Mutations in an antibody Fv modelled against a DUF3168 domain-containing protein

The target is a DUF3168 domain-containing protein: MANHIRQQIRERAGTVLTGLTTTGSNVFETRIYPLENTNLPALVIYTKNETSEPIVISTNRLMSRELELIVEVYVKQTSNFDDQVDKICKEVEVAISADTTLNSLAKDCFLQSTEIEYNTEGEQPLSYAVLTFLTNYYVQETAPDVAV

The starting Fv, with its heavy (HC) and light (LC) chains each numbered sequentially, is: VH: DVQLQESGPSLVKPSQTLSLTCSVTGDSVTAIAWSWIRKFPGNRLEYMGYVATDGNAHYNPSLKSRISITRDTSKNQYYLDLNSVTTEDTATYYCANRLLDYWGQGTLVTVSA VL: DIVLTQSPATLSVTPGNSVSLSCRASQSVESKLHWYQQKSHESPRLLIKYADTLQSGIPSRFSGSGSGTDFTLSINSVETEDFGMYFCQQDEERLPTFGGGTKLEIK

Structure prediction before any mutation:
Amino acid sequence: MANHIRQQIRERAGTVLTGLTTTGSNVFETRIYPLENTNLPALVIYTKNETSEPIVISTNRLMSRELELIVEVYVKQTSNFDDQVDKICKEVEVAISADTTLNSLAKDCFLQSTEIEYNTEGEQPLSYAVLTFLTNYYVQETAPDVAV
Amino acid sequence: DVQLQESGPSLVKPSQTLSLTCSVTGDSVTAIAWSWIRKFPGNRLEYMGYVATDGNAHYNPSLKSRISITRDTSKNQYYLDLNSVTTEDTATYYCANRLLDYWGQGTLVTVSA
Amino acid sequence: DIVLTQSPATLSVTPGNSVSLSCRASQSVESKLHWYQQKSHESPRLLIKYADTLQSGIPSRFSGSGSGTDFTLSINSVETEDFGMYFCQQDEERLPTFGGGTKLEIK
Repeated sequence: MANHIRQQIRERAGTVLTGLTTTGSNVFETRIYPLENTNLPALVIYTKNETSEPIVISTNRLMSRELELIVEVYVKQTSNFDDQVDKICKEVEVAISADTTLNSLAKDCFLQSTEIEYNTEGEQPLSYAVLTFLTNYYVQETAPDVAV
Repeated sequence: DVQLQESGPSLVKPSQTLSLTCSVTGDSVTAIAWSWIRKFPGNRLEYMGYVATDGNAHYNPSLKSRISITRDTSKNQYYLDLNSVTTEDTATYYCANRLLDYWGQGTLVTVSA
Repeated sequence: DIVLTQSPATLSVTPGNSVSLSCRASQSVESKLHWYQQKSHESPRLLIKYADTLQSGIPSRFSGSGSGTDFTLSINSVETEDFGMYFCQQDEERLPTFGGGTKLEIK
């Protein structure tokens, strides 16, 4: 039995986003790992809210799901951190747009919003952006491990 | 299902350029980053470099003056060029994805006069 | 550059016994340490990712542990199909590097 499509989507995003010019291998699929200066700049990838809607009325419904795929961008605070954040966001956006079906796991994946925050610093990486990709995929109700 | 297949010459003369092709099926050469690795006689593995999704290449510093990794999106292929080879470049060459969980079968390239 | 030192270089074992293979990094790689098996005439095969996570399709007799600089690959009850080369690989800094390998052979 395969993993849930939502998990496969998150993992595919990790594969797509590993090896970008600015962040390299600093791609993490969990929020529990503390980020230190040696891990920066970095991407953190996770899924958030998901809504589900039946497309047909049947006993094994075809479900349309809209999933928030989150990519957080972390940088070390420097005199040009805005430029670094924007450079990384560009790299992420270009990479996702080159694979909008996430290897056929989804029907579409597009940037819904970008939120940029600045930390006053002293502890964690201080500047970051949150990119929310709205990801549409279909599964039959009884098989959430198989993309339709 | 991702499949990788190396192709190119098995024999190259010293001072020439070693040129290899990796053909990718089951994924896109532009969707993720792709790597070249080589294994020397004596079982030492060396990571040579990768091409990122933005088309920029990243090279092992020991090779940076001699290596080029490029791609062709229309053929879904990516390439290794290694200039000015010596007998020390004799190795089995592998293509793989950047995460190194998919590998080609490898191709032995011998550098000799 | 991060150097990975694997020990022992060769490990002879009777099938059915358990073994442990060591990989030591010259500086911390945190948990970005992966293990590969390579049998004769085959490509490397990923066994363990991120120090302790078993790759899909790999038998549960394989396990990994460690963090930082010291890592271990364990094989519980070695089978005849397990003989071959084992490599560790780090992905913490710049580009991946590999250990020198451990040859697992029949005693």

All structures and effects on binding described here are computed, and none has been measured.

The first mutant has serine in place of HC Gly26 and valine in place of HC Ile32, and the modelled interaction gets much weaker. In the starting design, Ile32 rests against target Thr15 and Val16, while Gly26 only grazes target Asn103. The shorter valine may cover this helical patch less well, but the mutant cannot be placed reliably, so its contacts are unknown. The starting design remains the incumbent, the design on which the next mutant is built.

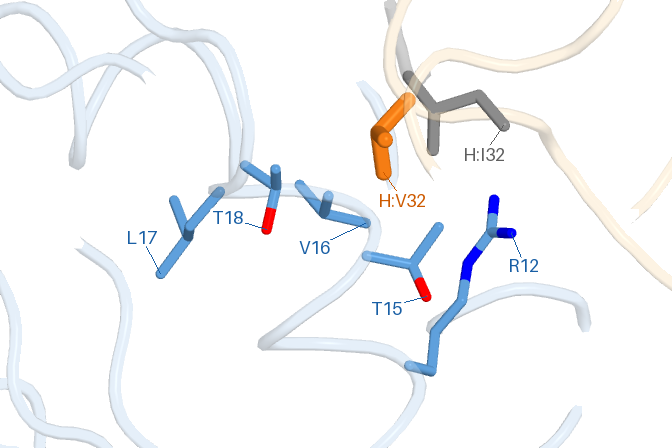
Valine (orange) in place of HC Ile32 (gray), overlaid on the starting pose, with target residues including Thr15 and Val16 in blue. The close-ups each come from a single predicted structure, whose polar contacts are dashed; the description keeps to bonds found in a majority of the models.

Proline in place of HC Thr53, with serine in place of LC Glu92, gives a predicted gain. Thr53 scarcely reached target Val16, Leu20 and Ala95, whereas the proline ring settles against Leu20 and Ala95, plausibly a better match for these nonpolar side chains. LC position 92 is marginal to the interface before and after, though removing its charge may also contribute. This mutant becomes the incumbent.

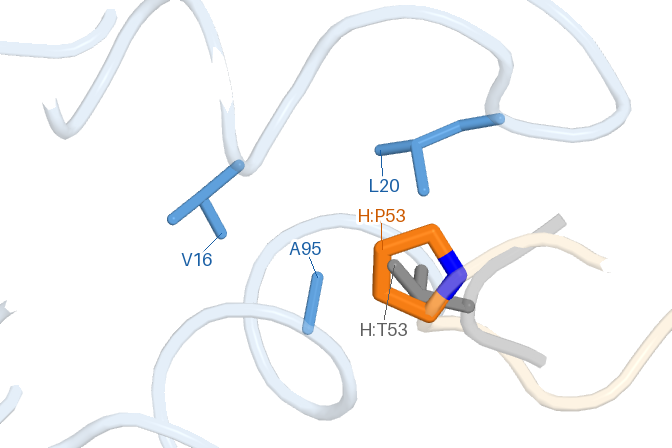
Proline in place of HC Thr53, with target Val16, Leu20 and Ala95.

Glutamate in place of LC Lys32 and tyrosine in place of LC Arg94 produce a large predicted loss. Lys32 was hydrogen-bonded to target Asn26, and Arg94 to the backbone of target Thr21. No dependable complex emerges, perhaps because both positively charged donors are removed at once. Neither mutation is kept.

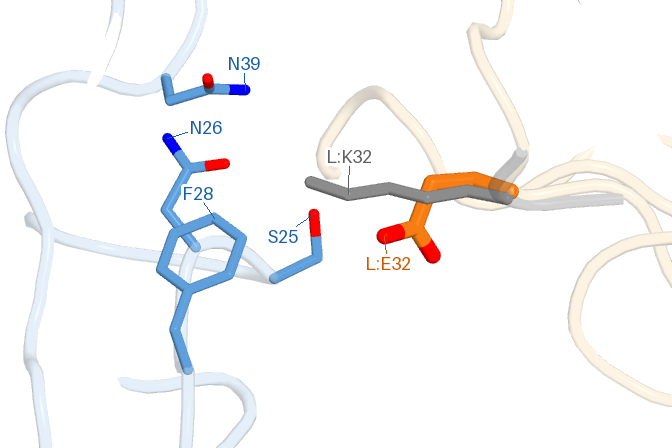
Glutamate in place of LC Lys32, overlaid on the incumbent's pose, with target Ser25, Asn26, Phe28 and Asn39.

With serine in place of HC Arg98 and arginine in place of LC Glu93, the modelled interaction gets weaker. Both original residues made only glancing contact. Ser98 now bonds to the backbone of target Thr15 and lies against target Thr18, and the Arg93 backbone bonds to target Ser25. Elsewhere, LC Lys32 bonds to the backbone of target Val27 and LC Lys49 forms a salt bridge with target Glu11, while HC Pro53 leaves target Ala95. These mostly added contacts do not explain the result, and the incumbent stays.

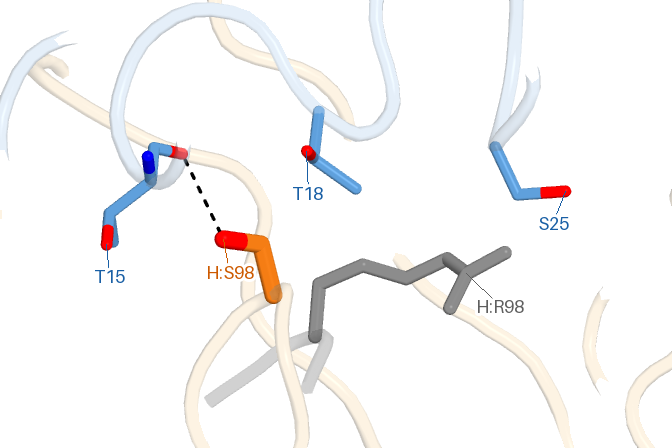
Serine in place of HC Arg98, with target Thr15, Thr18 and Ser25.

Proline in place of HC Ala52 and methionine in place of HC Asp54 bring a predicted loss. Position 52 skims target Gly19 either way. Asp54 lay against target Leu20 and hydrogen-bonded to the side chain and backbone of target Thr21, despite the nearby negative charge of target Glu91. Methionine instead leans on target Glu91 and Val94, suggesting that relief from repulsion does not repay the lost bonds. The pair is dropped.

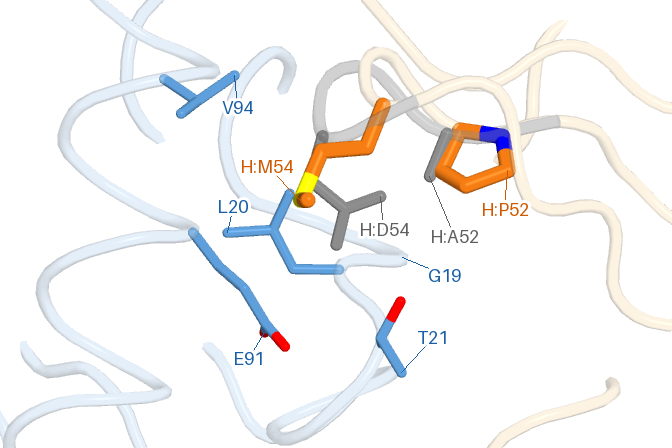
Methionine in place of HC Asp54 and proline in place of HC Ala52, with target Gly19, Thr21, Glu91 and Val94.

Asparagine in place of HC Asp27, paired with tyrosine in place of HC Asp54, makes the modelled interaction far weaker. Asp27 formed a salt bridge with target Arg12, which a neutral amide cannot reproduce, and tyrosine is probably too bulky to mimic Asp54 at target Thr21. Both explanations are tentative because the mutant's placement is uncertain. The incumbent is unchanged.

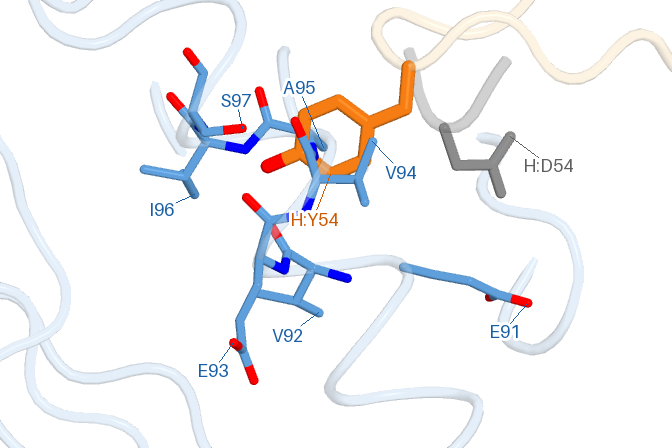
Tyrosine in place of HC Asp54, overlaid on the incumbent's pose, with target Glu91 through Ser97.

With glutamate in place of LC Ser31 and methionine in place of LC Ser92, the modelled interaction gets stronger. Position 31, previously without a steady partner, now brushes target Tyr33. Position 92 goes from faint contact with target Ser25 to a hydrogen bond through its own backbone, so methionine may help by influencing how the loop sits. Both mutations pass into the incumbent.

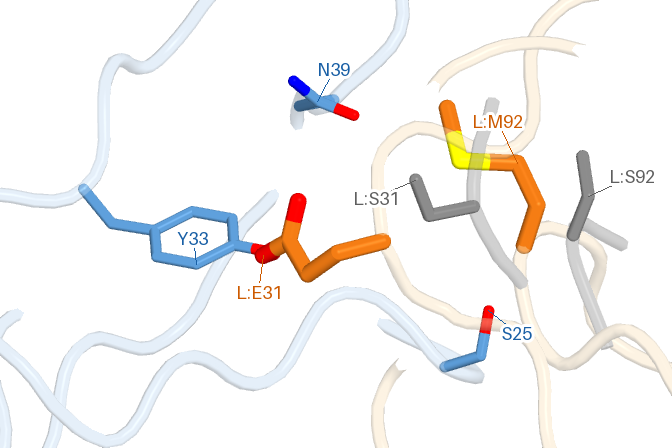
Methionine in place of LC Ser92 and glutamate in place of LC Ser31, with target Ser25, Tyr33 and Asn39.

Threonine in place of both HC Gly26 and HC Asp27 yields a predicted loss. Position 26 still only grazes target Asn103, but the salt bridge from position 27 to target Arg12 becomes an ordinary hydrogen bond. HC Asp54 also loses its hold on target Leu20 and the Thr21 backbone. The missing charge pair is a likely contributor, and the mutant is set aside.

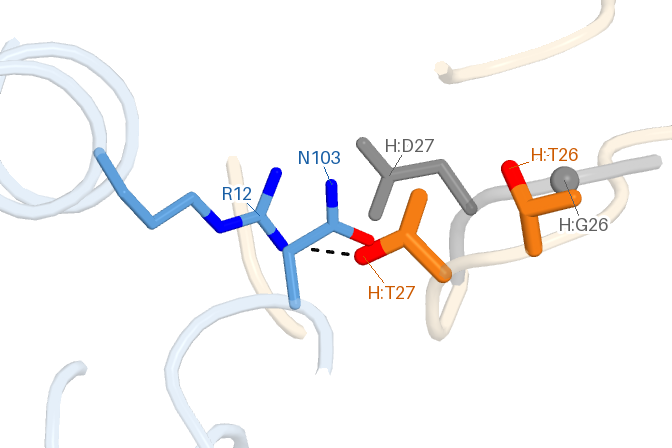
Threonine in place of HC Asp27 and HC Gly26, with target Arg12 and Asn103.

The next mutant carries valine in place of both HC Asp54 and LC Glu31, and the predicted loss is large. No trustworthy arrangement of the complex is found. Glu31 had only fringe contact with target Tyr33, so suspicion falls mainly on position 54, where a valine side chain cannot hydrogen-bond to target Thr21. The incumbent stands.

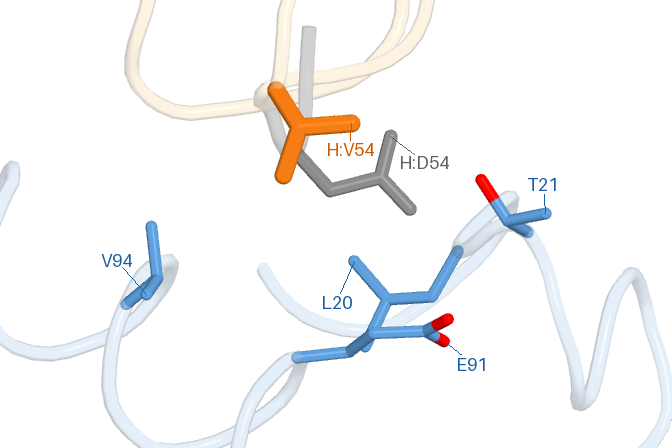
Valine in place of HC Asp54, with target Leu20, Thr21, Glu91 and Val94.

When valine in place of HC Asp54 is combined with isoleucine in place of LC Lys32, the modelled interaction again gets much weaker. In the incumbent, Lys32 bonds to the backbone of target Ser25 and lies along target Phe28. Hydrogen-bonding side chains thus become hydrocarbon on both chains, which may be why the model finds no convincing complex. Neither mutation is retained.

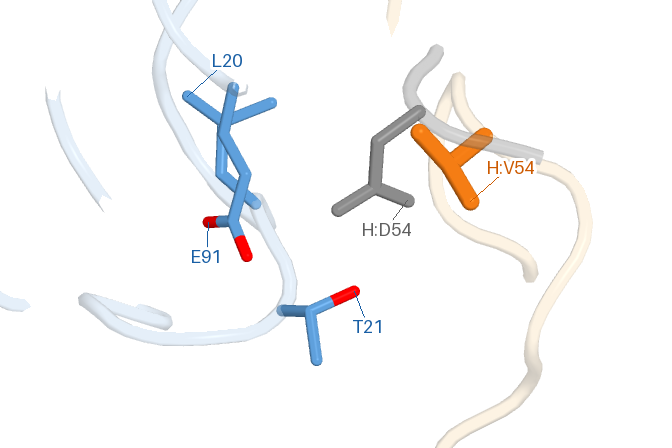
Valine in place of HC Asp54, with target Leu20, Thr21 and Glu91.

Leucine in place of HC Tyr50 and glutamate in place of HC Asp54 cause a large predicted loss. Tyr50 covered target Gly19 and bonded to its backbone, whereas leucine hardly reaches it. Glu54 preserves the aspartate's contacts and adds target Val94, and HC His58 gains a bond to target Thr21. The contacts therefore point to the missing tyrosine, although a cost from the longer acid cannot be excluded. The incumbent is retained.

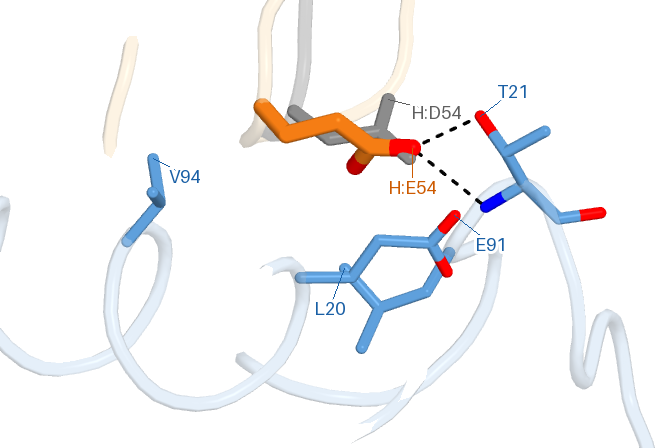
Glutamate in place of HC Asp54, with target Leu20, Thr21, Glu91 and Val94.

Leucine in place of HC Arg98, with arginine in place of LC Lys32, leaves the modelled interaction essentially unchanged. Leucine rests on target Thr18, as Arg98 does in the incumbent. Arg32 keeps the positive charge and the bond to the target Ser25 backbone, while leaning on Ser25 instead of target Phe28. Both replacements appear to preserve the main roles, but they are not carried forward.

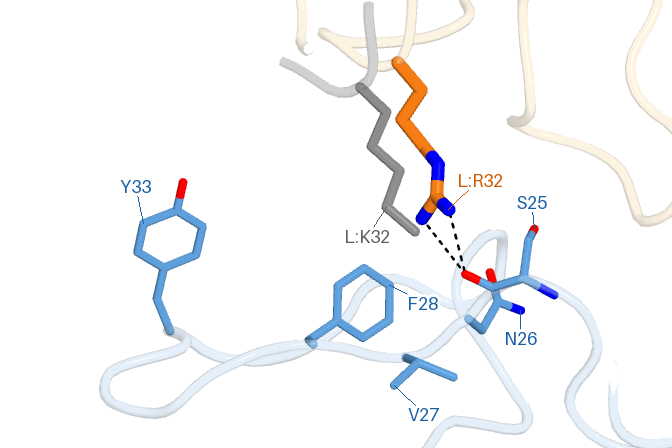
Arginine in place of LC Lys32, with target Ser25 through Phe28 and Tyr33.

For serine in place of HC Asp27 together with glutamate in place of HC Asp54, the predicted loss is large. Serine gives up the salt bridge and scarcely meets target Arg12, and the LC Glu93 backbone loses a bond to target Ser25. Glu54 still bonds to target Thr21 and remains close to target Glu91. The broken salt bridge is the clearest suspect, though both mutants containing Glu54 fare badly. The incumbent stays.

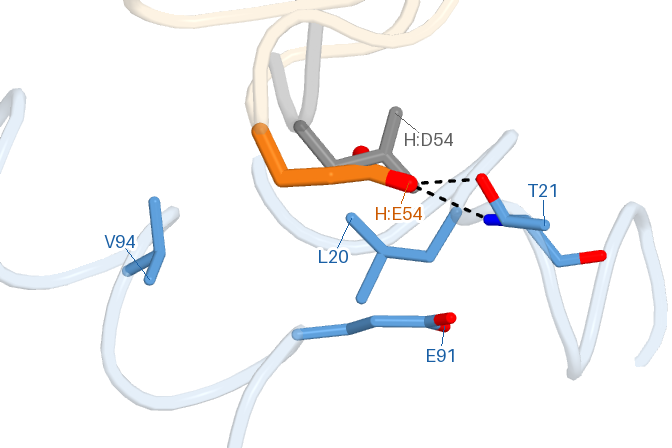
Glutamate in place of HC Asp54, beside target Leu20, Thr21, Glu91 and Val94.

Histidine in place of HC Ile32 and proline in place of HC Ala33 weaken the modelled interaction greatly. Histidine still covers target Thr15 and Val16, and proline presses on target Thr18 and Gly19, where alanine only brushed Thr18. However, HC Asp54 loses target Leu20 and the Thr21 backbone, and HC Asn56 loses its bond to Thr21. Added bulk in one loop may displace its neighbour, and the mutant is discarded.

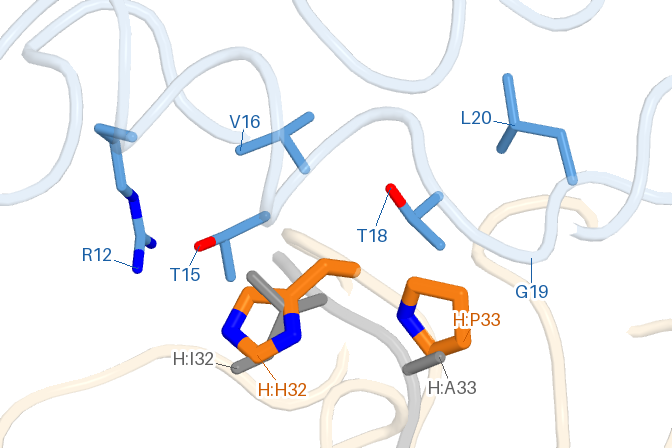
Histidine in place of HC Ile32 and proline in place of HC Ala33, with target Thr15, Val16, Thr18 and Gly19.

Threonine in place of HC Pro53, a reversion, and aspartate in place of LC Glu31 give a predicted loss. Threonine only skims target Leu20 and Ala95, where proline sat closely, and HC Asp54 slips from target Leu20 and the Thr21 backbone. The shorter Asp31 no longer brushes target Tyr33. Either mutation could contribute, and neither is kept.

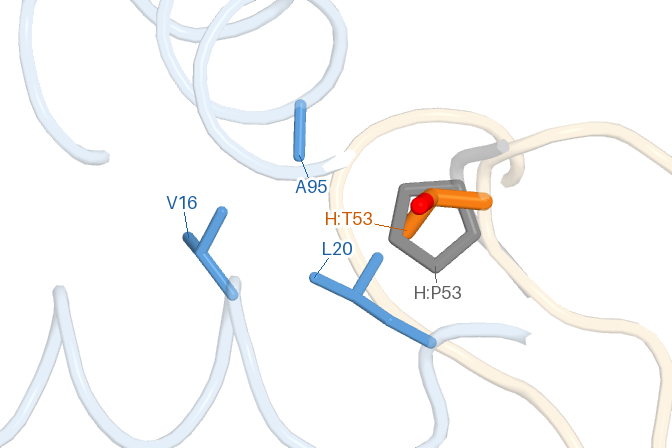
Threonine in place of HC Pro53, with target Val16, Leu20 and Ala95.

Phenylalanine in place of both HC His58 and LC Leu95 makes the modelled interaction stronger. Phe58 lies against target Thr21 as histidine did, and position 95 has no steady target contact in either form. LC Lys32 gains a bond to the backbone of target Val27, while HC Pro53 loses target Ala95 and HC Asp54 loses target Leu20 and the Thr21 backbone. This mixed exchange does not clearly explain the predicted gain, though the rings might improve packing within the Fv. The mutant becomes the incumbent.

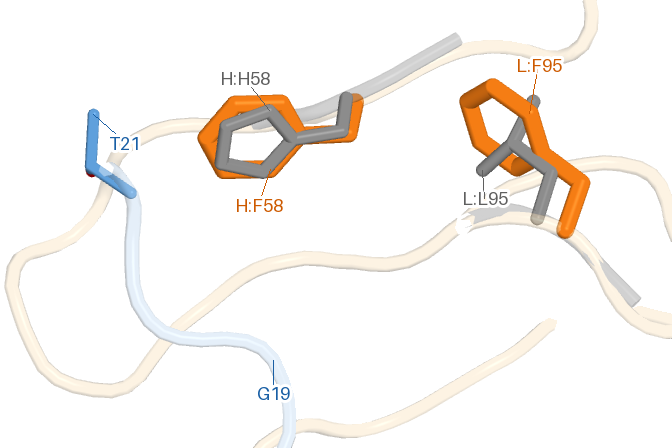
Phenylalanine in place of HC His58 and LC Leu95, with target Gly19 and Thr21.

With threonine in place of HC Pro53 and glutamine in place of LC Glu93, the modelled interaction holds about level. Gln93 keeps the bond to target Ser25, as is reasonable for a contact made through the binder's backbone. Threonine loosens the contact with target Leu20, so proline may matter less in this background, or glutamine may offset its removal. The incumbent remains.

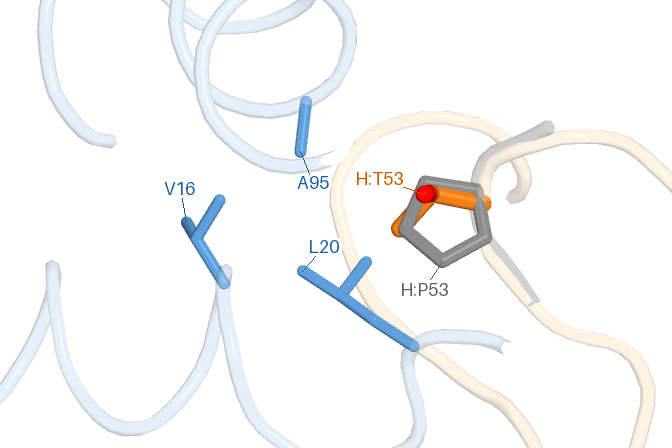
Threonine in place of HC Pro53, beside target Val16, Leu20 and Ala95.

The best design overall carries HC Pro53 and Phe58 with LC Glu31, Met92 and Phe95, a large predicted gain over the start. Its complex is modelled with confidence, and its sequence is: VH: DVQLQESGPSLVKPSQTLSLTCSVTGDSVTAIAWSWIRKFPGNRLEYMGYVAPDGNAFYNPSLKSRISITRDTSKNQYYLDLNSVTTEDTATYYCANRLLDYWGQGTLVTVSA VL: DIVLTQSPATLSVTPGNSVSLSCRASQSVEEKLHWYQQKSHESPRLLIKYADTLQSGIPSRFSGSGSGTDFTLSINSVETEDFGMYFCQQDMERFPTFGGGTKLEIK

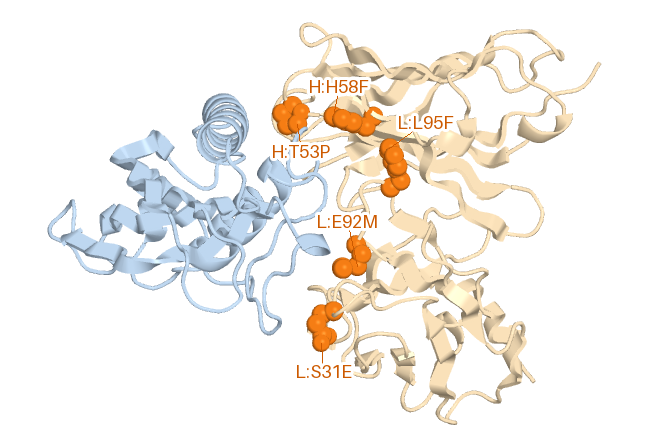
The final complex, with the target in pale blue, the Fv in pale orange and side chains that differ from the start as orange spheres.

The predictions favor a binder that surrounds the target stretch from Thr18 to Phe28 with hydrogen bonds, many to its backbone, and covers the adjoining helix with nonpolar side chains. On the HC, this means aspartate at 27 to pair with target Arg12, Ile32 and Leu99 over target Thr15, Val16 and Thr18, and tyrosine at 50 to reach target Gly19. Target Thr21 is best served by the short polar side chains of HC Asp54 and Asn56, with an aromatic ring at HC 58 alongside. HC Pro53 suits target Leu20 but appears replaceable in the final design, and either arginine or leucine at HC 98 can cover target Thr18.

On the LC, the predictions favor a long, positively charged donor at 32, facing the target backbone around Ser25. LC positions 92 and 93 engage that serine through their own backbones. The final model is completed by LC Arg94 bonding to the backbone of target Leu20 and Thr21, and by salt bridges from LC Glu30 to target Arg31 and from LC Lys49 to target Glu11.

Because mutations come in pairs throughout, each single-residue preference is an inference. Within that limit, the predictions argue against neutralizing HC Asp27, shrinking HC Tyr50, reshaping HC positions 32 and 33, or removing the positive charge at LC 32. They also disfavor replacing HC Asp54, despite the like charge nearby: every mutant that does so, even with glutamate, shows a predicted loss.